Client: The target is a DUF4065 domain-containing protein from Acinetobacter.

Target sequence: MAYSALQVANRIIEKGREKGLYFTQMQLLKLVYIAHGWYLAVSDAPLINNQVEAWKYGPVISDLYQVVKVFGSEQIKGDLINNPVAFSDDAETVMDFVIRNYGSFSAFKLSEITHAPNTPWSETFNQDGGWAEVITNGAIQKHYRELYKQYFN

Starting binder: SMSLWEILWNIAEVFQKILDKLQAKLAKIKDKNSKRGKKVQAQIDDVQAKLASVESGMIAVLDADDDR

Predicted structure:
Amino acid sequence: MAYSALQVANRIIEKGREKGLYFTQMQLLKLVYIAHGWYLAVSDAPLINNQVEAWKYGPVISDLYQVVKVFGSEQIKGDLINNPVAFSDDAETVMDFVIRNYGSFSAFKLSEITHAPNTPWSETFNQDGGWAEVITNGAIQKHYRELYKQYFN
Amino acid sequence: SMSLWEILWNIAEVFQKILDKLQAKLAKIKDKNSKRGKKVQAQIDDVQAKLASVESGMIAVLDADDDR
Repeated sequence: MAYSALQVANRIIEKGREKGLYFTQMQLLKLVYIAHGWYLAVSDAPLINNQVEAWKYGPVISDLYQVVKVFGSEQIKGDLINNPVAFSDDAETVMDFVIRNYGSFSAFKLSEITHAPNTPWSETFNQDGGWAEVITNGAIQKHYRELYKQYFN
Repeated sequence: SMSLWEILWNIAEVFQKILDKLQAKLAKIKDKNSKRGKKVQAQIDDVQAKLASVESGMIAVLDADDDR
């Protein structure tokens, strides 16, 4: 089912550009992770097929980081891929929601949200002793389902 | 001793707090193209530039820790 993190990142860039928003690599990494979390919560399936790792500095999709780190601190102005894929209506809806609610946040704010206590990152990094340990989709889904209850109830 | 990441995180936290206040101030201004609205927007732009500089440092720390 799932898409590559690179495909999702590219779609987020496209959607951001339509709204006059441009993202740094650090913002993009967090936005893709957040979109994956919300998609898990509402669609009960992964958005990305890549692993999410618990780094010292928060959750990192290492496969995506390796592609986007070339941009340094610059905003990413162009497309990441030449031949974008079609996304399901559910994936489009979740990415639109993420851009509307998170797309204007600074890289620091996005990092703060995903690096906080009682997040999938903190449970994996602090409890499992695991630098670069995989943050499971189950842990991510549980967190975003709790956020769903708070946000819509 | 504090790591470079911790120093940068604390600086970013200060600038983010300032940015939040400025954005709340701008939201209360009805005419954002007024002299007052443009002044607050300029302050926002300045703080955003400072946050971008801190982010550049944070990215460098991330690169240094990429031991894959």

Consultant: All structures and binding effects here are computed predictions, not experimental measurements.

Client: The first design is E13Q/L51I. Binder Glu13 rests on target Phe108, near the like charge of target Glu112, and binder Leu51 grazes target Ser106. How does it fare?

Consultant: It is predicted to bind more weakly than the start, which stays the best design so far. No reliable bound arrangement emerges, so contacts cannot explain the loss, and neither mutation can be singled out.

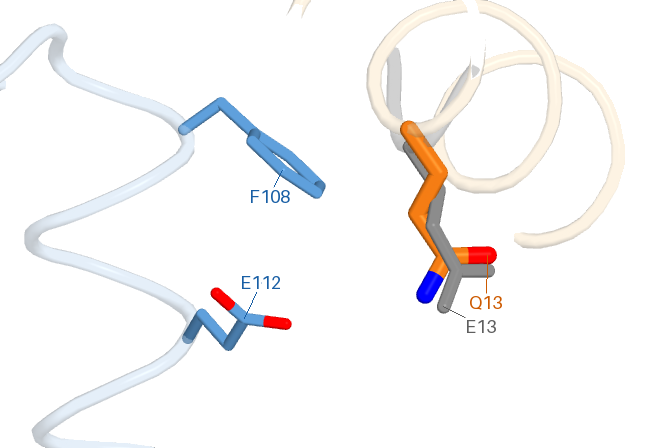
E13Q is shown with target Phe108 and Glu112, with the old side chain gray, the new one orange and target residues blue. In every panel, a dashed line is a polar contact in that particular model; the text follows the consensus of the predictions, so the two can differ.

Client: What about E13S/D66H? Besides replacing Glu13, it changes binder Asp66, which touches target Trp55 and Tyr65, hydrogen-bonds to target Gln66 and forms a salt bridge with target Lys69.

Consultant: Predicted binding is about the same, so the start is retained. Binder Ser13 still touches target Phe108, and binder His66 keeps everything but the salt bridge. Binder Glu55 and Ile59 lose some packing. Relief of charge repulsion may offset these losses.

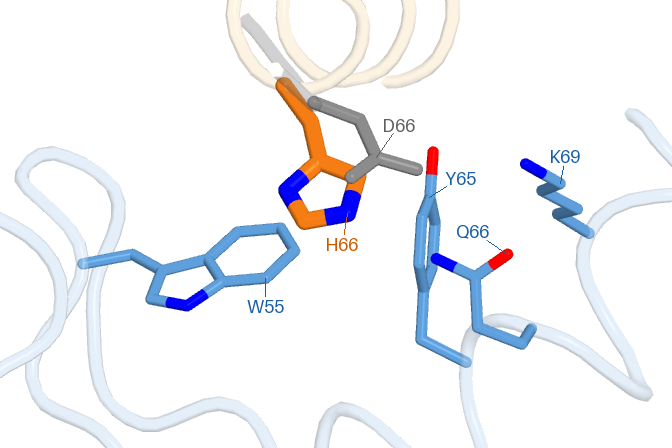
D66H is shown with target Trp55, Tyr65, Gln66 and Lys69.

Client: And D65E? Binder Asp65, in the second helix, lies against target Tyr57 and hydrogen-bonds to it.

Consultant: Predicted binding is essentially unchanged, and the mutation is not kept. The longer glutamate leaves Tyr57 for target Trp55, Lys56 and Trp131, hydrogen-bonding to that lysine's backbone. It looks like an even trade.

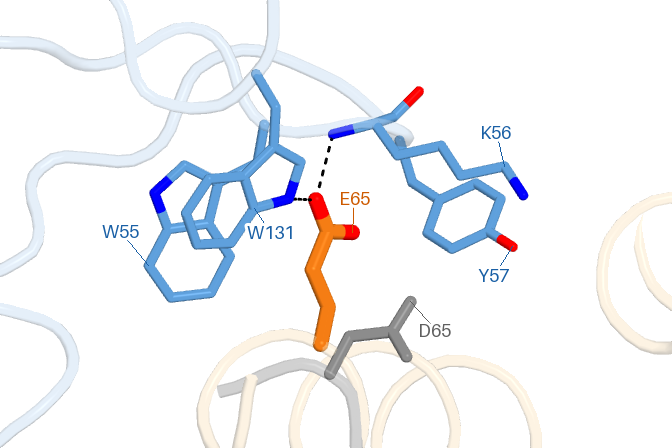
D65E is shown with target Trp55, Lys56, Tyr57 and Trp131.

Client: In the binder's first helix, Trp9 spans target Phe108, Ser111, Glu112 and His115. What does W9H do?

Consultant: It gives a poorer predicted binder than the start. Its placement on the target is uncertain, but histidine is plausibly too small and polar to cover that helical patch.

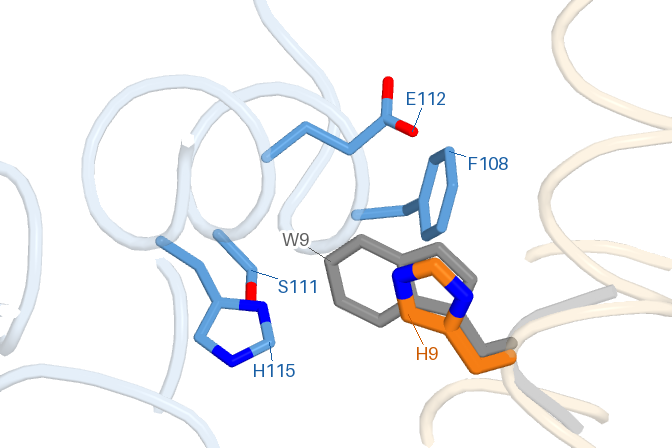
W9H is shown with target Phe108, Ser111, Glu112 and His115.

Client: How about S56N, where binder Ser56 only brushes target Ser73?

Consultant: This design is predicted to bind more weakly than the start. With no dependable model of the complex, the reason remains open.

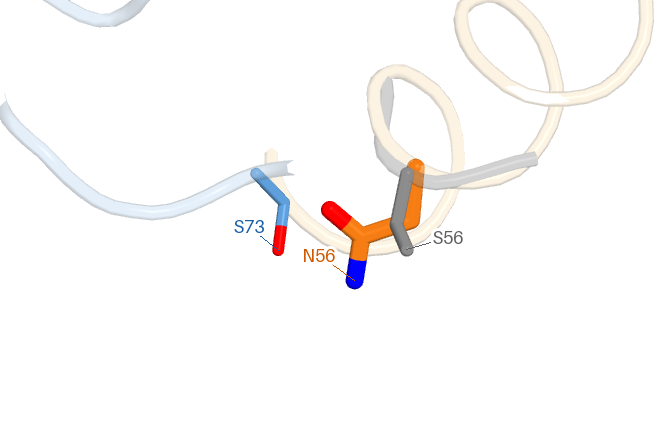
S56N is shown beside target Ser73.

Client: Binder Ala12 and Gln16 both lean on target Phe108, and Gln16 hydrogen-bonds to target Ser106. What happens with A12V/Q16L?

Consultant: It is a far poorer predicted binder than the start and has no trustworthy bound position. Valine may crowd the ring, and leucine's side chain cannot hydrogen-bond, but the two effects cannot be separated.

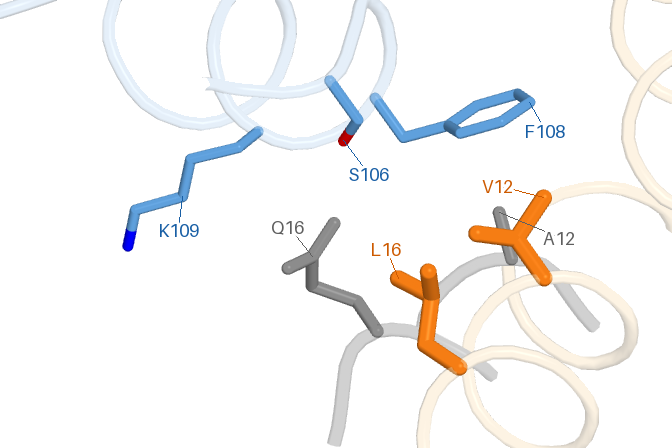
A12V/Q16L is shown with target Ser106, Phe108 and Lys109.

Client: What about E13S/S56K? It replaces binder Glu13, beside target Phe108 and Glu112, and binder Ser56, at the edge of target Ser73.

Consultant: The pair is predicted to bind more tightly and becomes the best design so far. Binder Ser13 keeps the Phe108 contact without a negative charge facing target Glu112, while binder Lys56 settles against target Ser73. Less repulsion, added packing or both could be responsible.

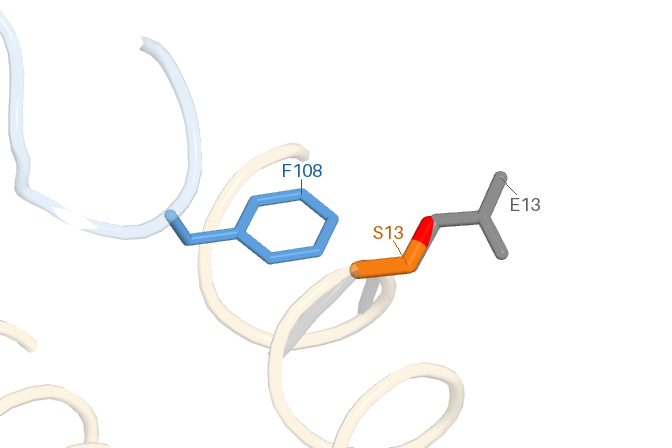
E13S is shown beside target Phe108.

Client: On that background, what does W5M do? Binder Trp5 sits against target Tyr57.

Consultant: The result is a poorer predicted binder, so Trp5 stays. Methionine still reaches the tyrosine, but binder Val61 and Asp65 lose their packing with it. The broad tryptophan ring may help hold this cluster together.

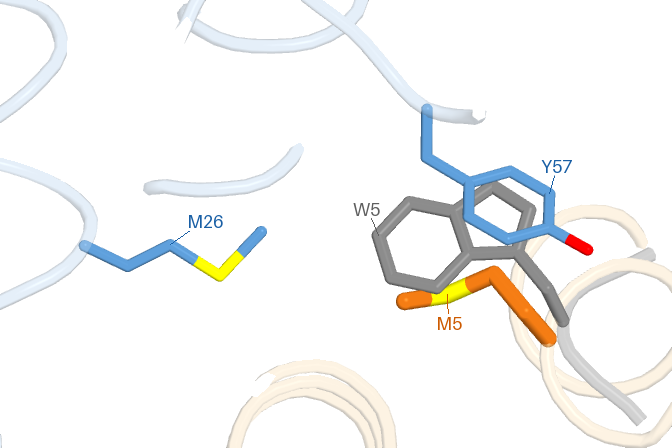
W5M is shown with target Met26 and Tyr57.

Client: D63K reverses the charge of binder Asp63, which hydrogen-bonds to target Tyr65. What follows?

Consultant: This design is predicted to bind much more tightly, so D63K joins E13S/S56K in the best design so far. The lysine hardly meets Tyr65, so direct contact does not explain the gain. Farther away, target Lys109 gains packing with binder Gln16 and a salt bridge with binder Asp20. A subtle reseating, or less negative charge at the binder's acidic end, might contribute.

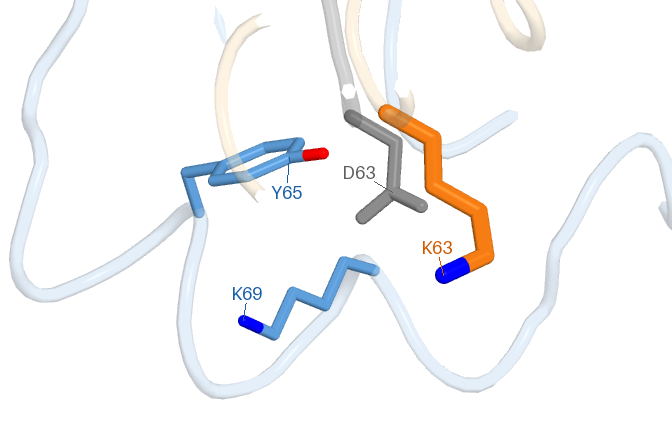
D63K is shown with target Tyr65 and Lys69.

Client: Binder Ile59 nestles among target Gln25, Met26, Gly72 and Ser73. How does I59L compare?

Consultant: It is predicted to bind more weakly than the best design so far. Leucine misses target Gly72, and the bridge from binder Asp20 to target Lys109 disappears. Since the side chains are equal in size, isoleucine's branching probably fits better.

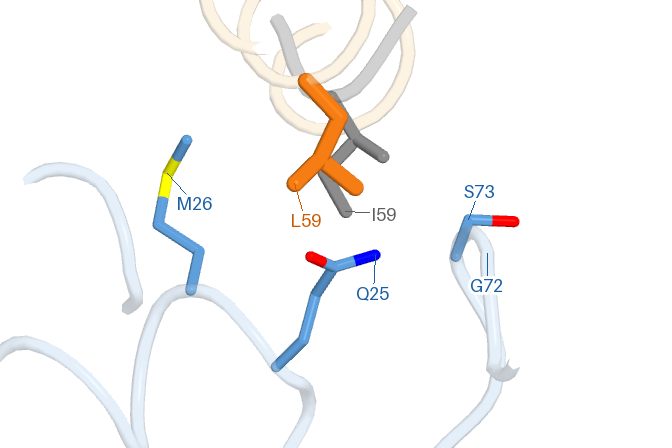
I59L is shown with target Gln25, Met26, Gly72 and Ser73.

Client: And K56H, replacing the binder lysine that lies along target Ser73?

Consultant: That makes a poorer predicted binder, so lysine stays. Histidine keeps the contact and even adds a hydrogen bond to Ser73, so contacts do not account for the drop. Positive charge may matter here, which would also fit the result with neutral asparagine.

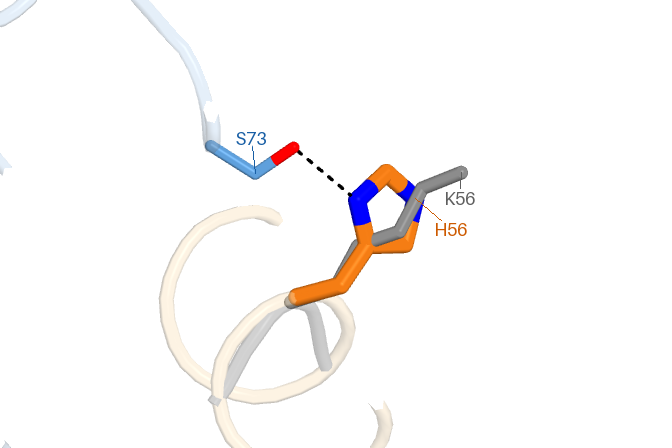
K56H is shown beside target Ser73.

Client: W9K/V61W changes binder Trp9, on the target patch from Phe108 to His115, and binder Val61, against target Tyr57. What is the prediction?

Consultant: It is expected to bind much more weakly than the best design so far. Binder Lys9 retains only target Phe108, while binder Trp61 still meets target Tyr57, and binder Met58 and Asp65 gain contacts. Losing Trp9's coverage is a likely cause, though the bulk of Trp61 could also contribute.

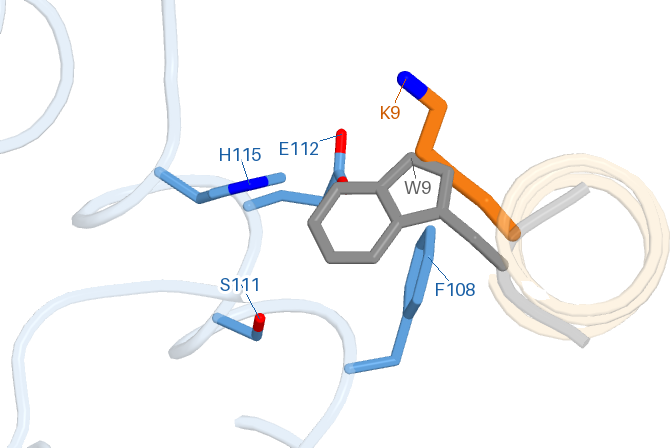
W9K is shown with target Phe108, Ser111, Glu112 and His115.

Client: What if that valine against target Tyr57 changes alone, as V61S?

Consultant: The design is a much poorer predicted binder, and Val61 stays. Serine makes no consistent contact with the target, suggesting that the tyrosine ring needs a nonpolar neighbor large enough to reach it.

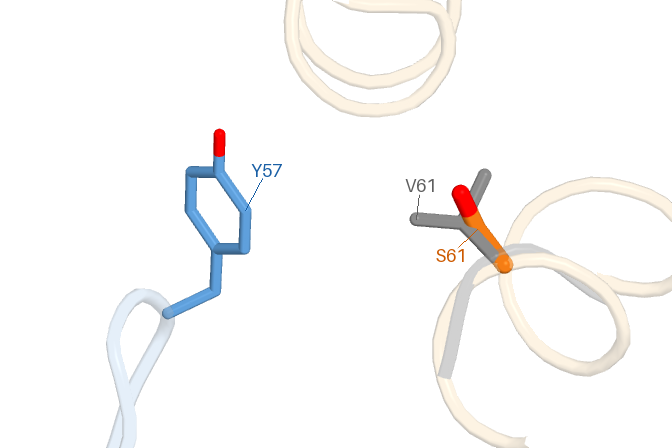
V61S is shown beside target Tyr57.

Client: Binder Met58 touches target Met26. How does M58F do?

Consultant: It is predicted to bind far more weakly than the best design so far. Phenylalanine keeps target Met26 and adds target Phe108, so the contacts alone give no explanation. A rigid ring may sit awkwardly where flexible methionine can adapt.

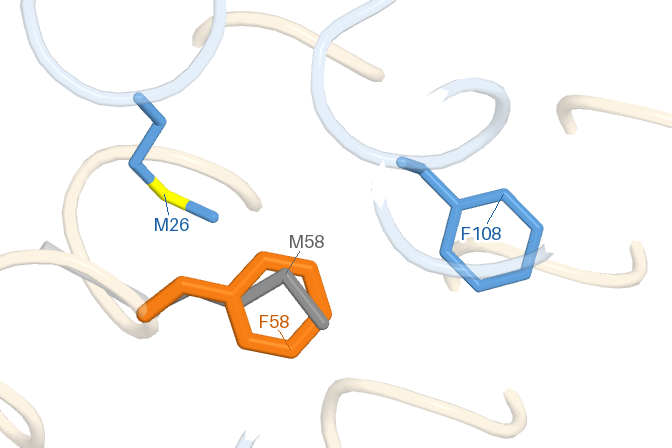
M58F is shown with target Met26 and Phe108.

Client: What about I59G, at the binder isoleucine between target Gln25, Met26, Gly72 and Ser73?

Consultant: A far poorer predicted binder results, so Ile59 stays. Glycine only skims target Met26. Binder Glu55 trades its hydrogen bond with target Thr24 for the backbone of target Ala107 and Phe108, and binder Gln16 and Asp20 let go of target Lys109. Glycine probably leaves a gap and may loosen the helix.

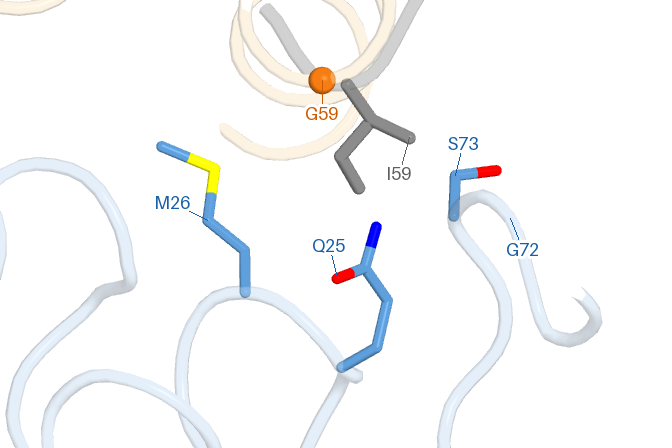
I59G is shown with target Gln25, Met26, Gly72 and Ser73.

Client: Binder Leu62 lies against target Trp55 and Tyr65. What does L62M do?

Consultant: It yields a better predicted binder and is carried into the best design so far. Methionine keeps both partners and also reaches target Tyr57. Its longer, unbranched chain seems suited to threading among these aromatic rings.

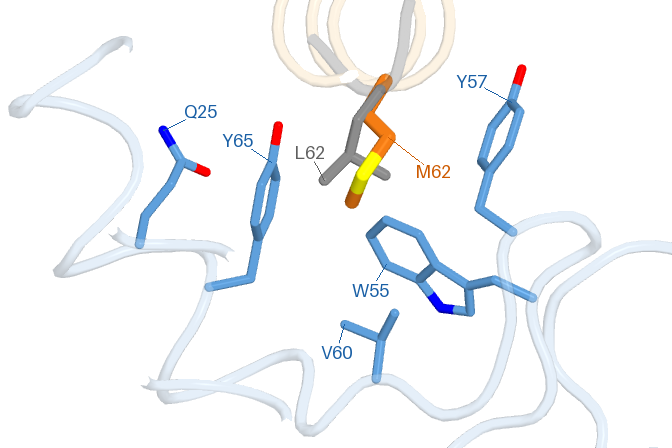
L62M is shown with target Gln25, Trp55, Tyr57, Val60 and Tyr65.

Client: And Q16F/E55Q? Binder Gln16 hydrogen-bonds to target Ser106 and touches target Phe108 and Lys109. Binder Glu55 hydrogen-bonds to target Thr24 and also contacts target Met26 and Ala107.

Consultant: This pair is predicted to bind much more weakly than the best design so far, and its bound geometry is unresolved. Phenylalanine cannot supply the side-chain hydrogen bond, and glutamine removes a charge. Either could matter.

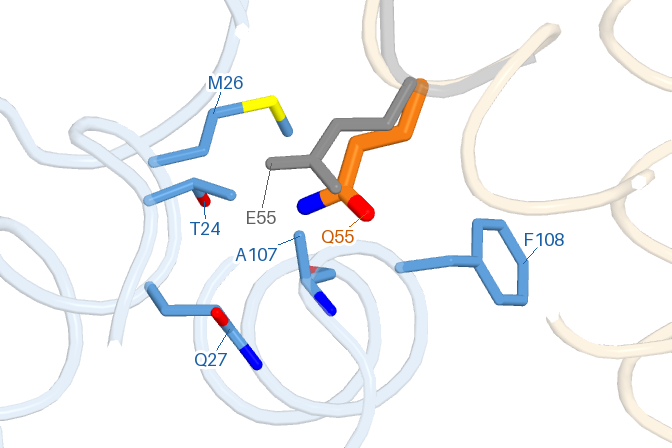
E55Q is shown laid onto the earlier design's pose, with target Thr24, Met26, Gln27, Ala107 and Phe108.

Client: How does W9H fare on the present background, where binder Trp9 still covers target Phe108, Ser111, Glu112 and His115?

Consultant: It is a far poorer predicted binder than the best design so far. Histidine touches only target Phe108, as lysine did, supporting the idea that this patch needs tryptophan's large ring.

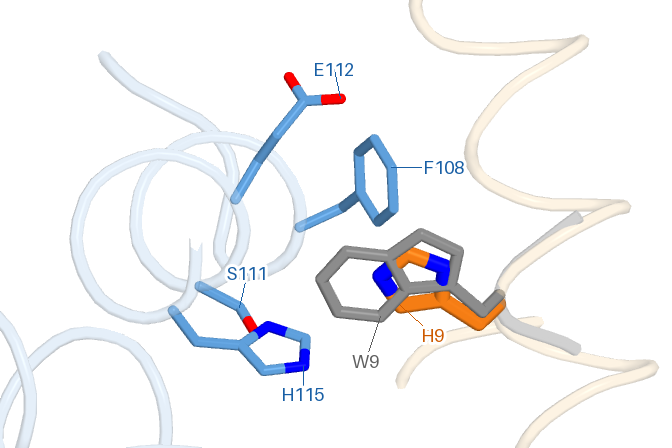
W9H is shown with target Phe108, Ser111, Glu112 and His115.

Client: Which design is best overall?

Consultant: The one carrying E13S/S56K/L62M/D63K, which is predicted to bind much more tightly than the start and has a confidently modelled interface.

Final binder: SMSLWEILWNIASVFQKILDKLQAKLAKIKDKNSKRGKKVQAQIDDVQAKLASVEKGMIAVMKADDDR

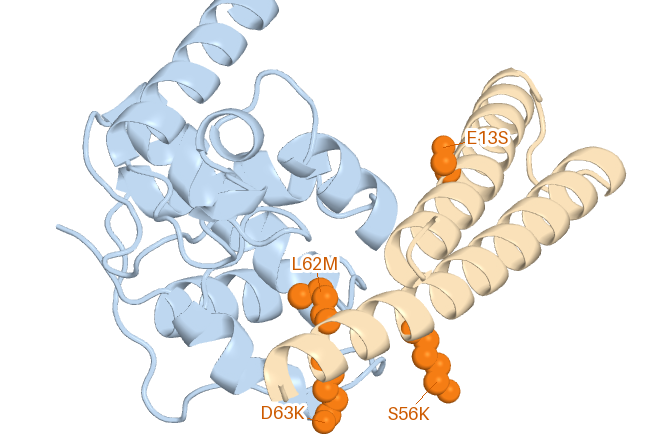
The whole final complex is shown with the target pale blue, the binder pale orange and side chains that differ from the start as orange spheres.

Client: So what does this target want from a binder?

Consultant: On the binder's first helix, the predictions favor tryptophan at position 5, against target Tyr57, and at position 9, across the target patch from Phe108 to His115. Binder Ala12, Ser13 and Gln16 surround target Phe108 with small or neutral polar side chains, although the evidence for these comes only from paired mutations.

On the second helix, they favor nonpolar side chains of particular shapes: flexible Met58 against target Met26, branched Ile59 reaching target Gly72, Val61 against target Tyr57, and Met62 among the target's aromatic rings. Lysine is preferred at binder positions 56 and 63. Binder Glu55 and Asp66 keep polar links to target Thr24 and Lys69 respectively, while binder position 65 accepts either acidic residue.

The predictions argue against shrinking either tryptophan, stripping the nonpolar side chain from binder position 59 or 61, or putting phenylalanine at 58. They also caution against judging by added contacts, since an extra hydrogen bond or ring contact can accompany weaker predicted binding.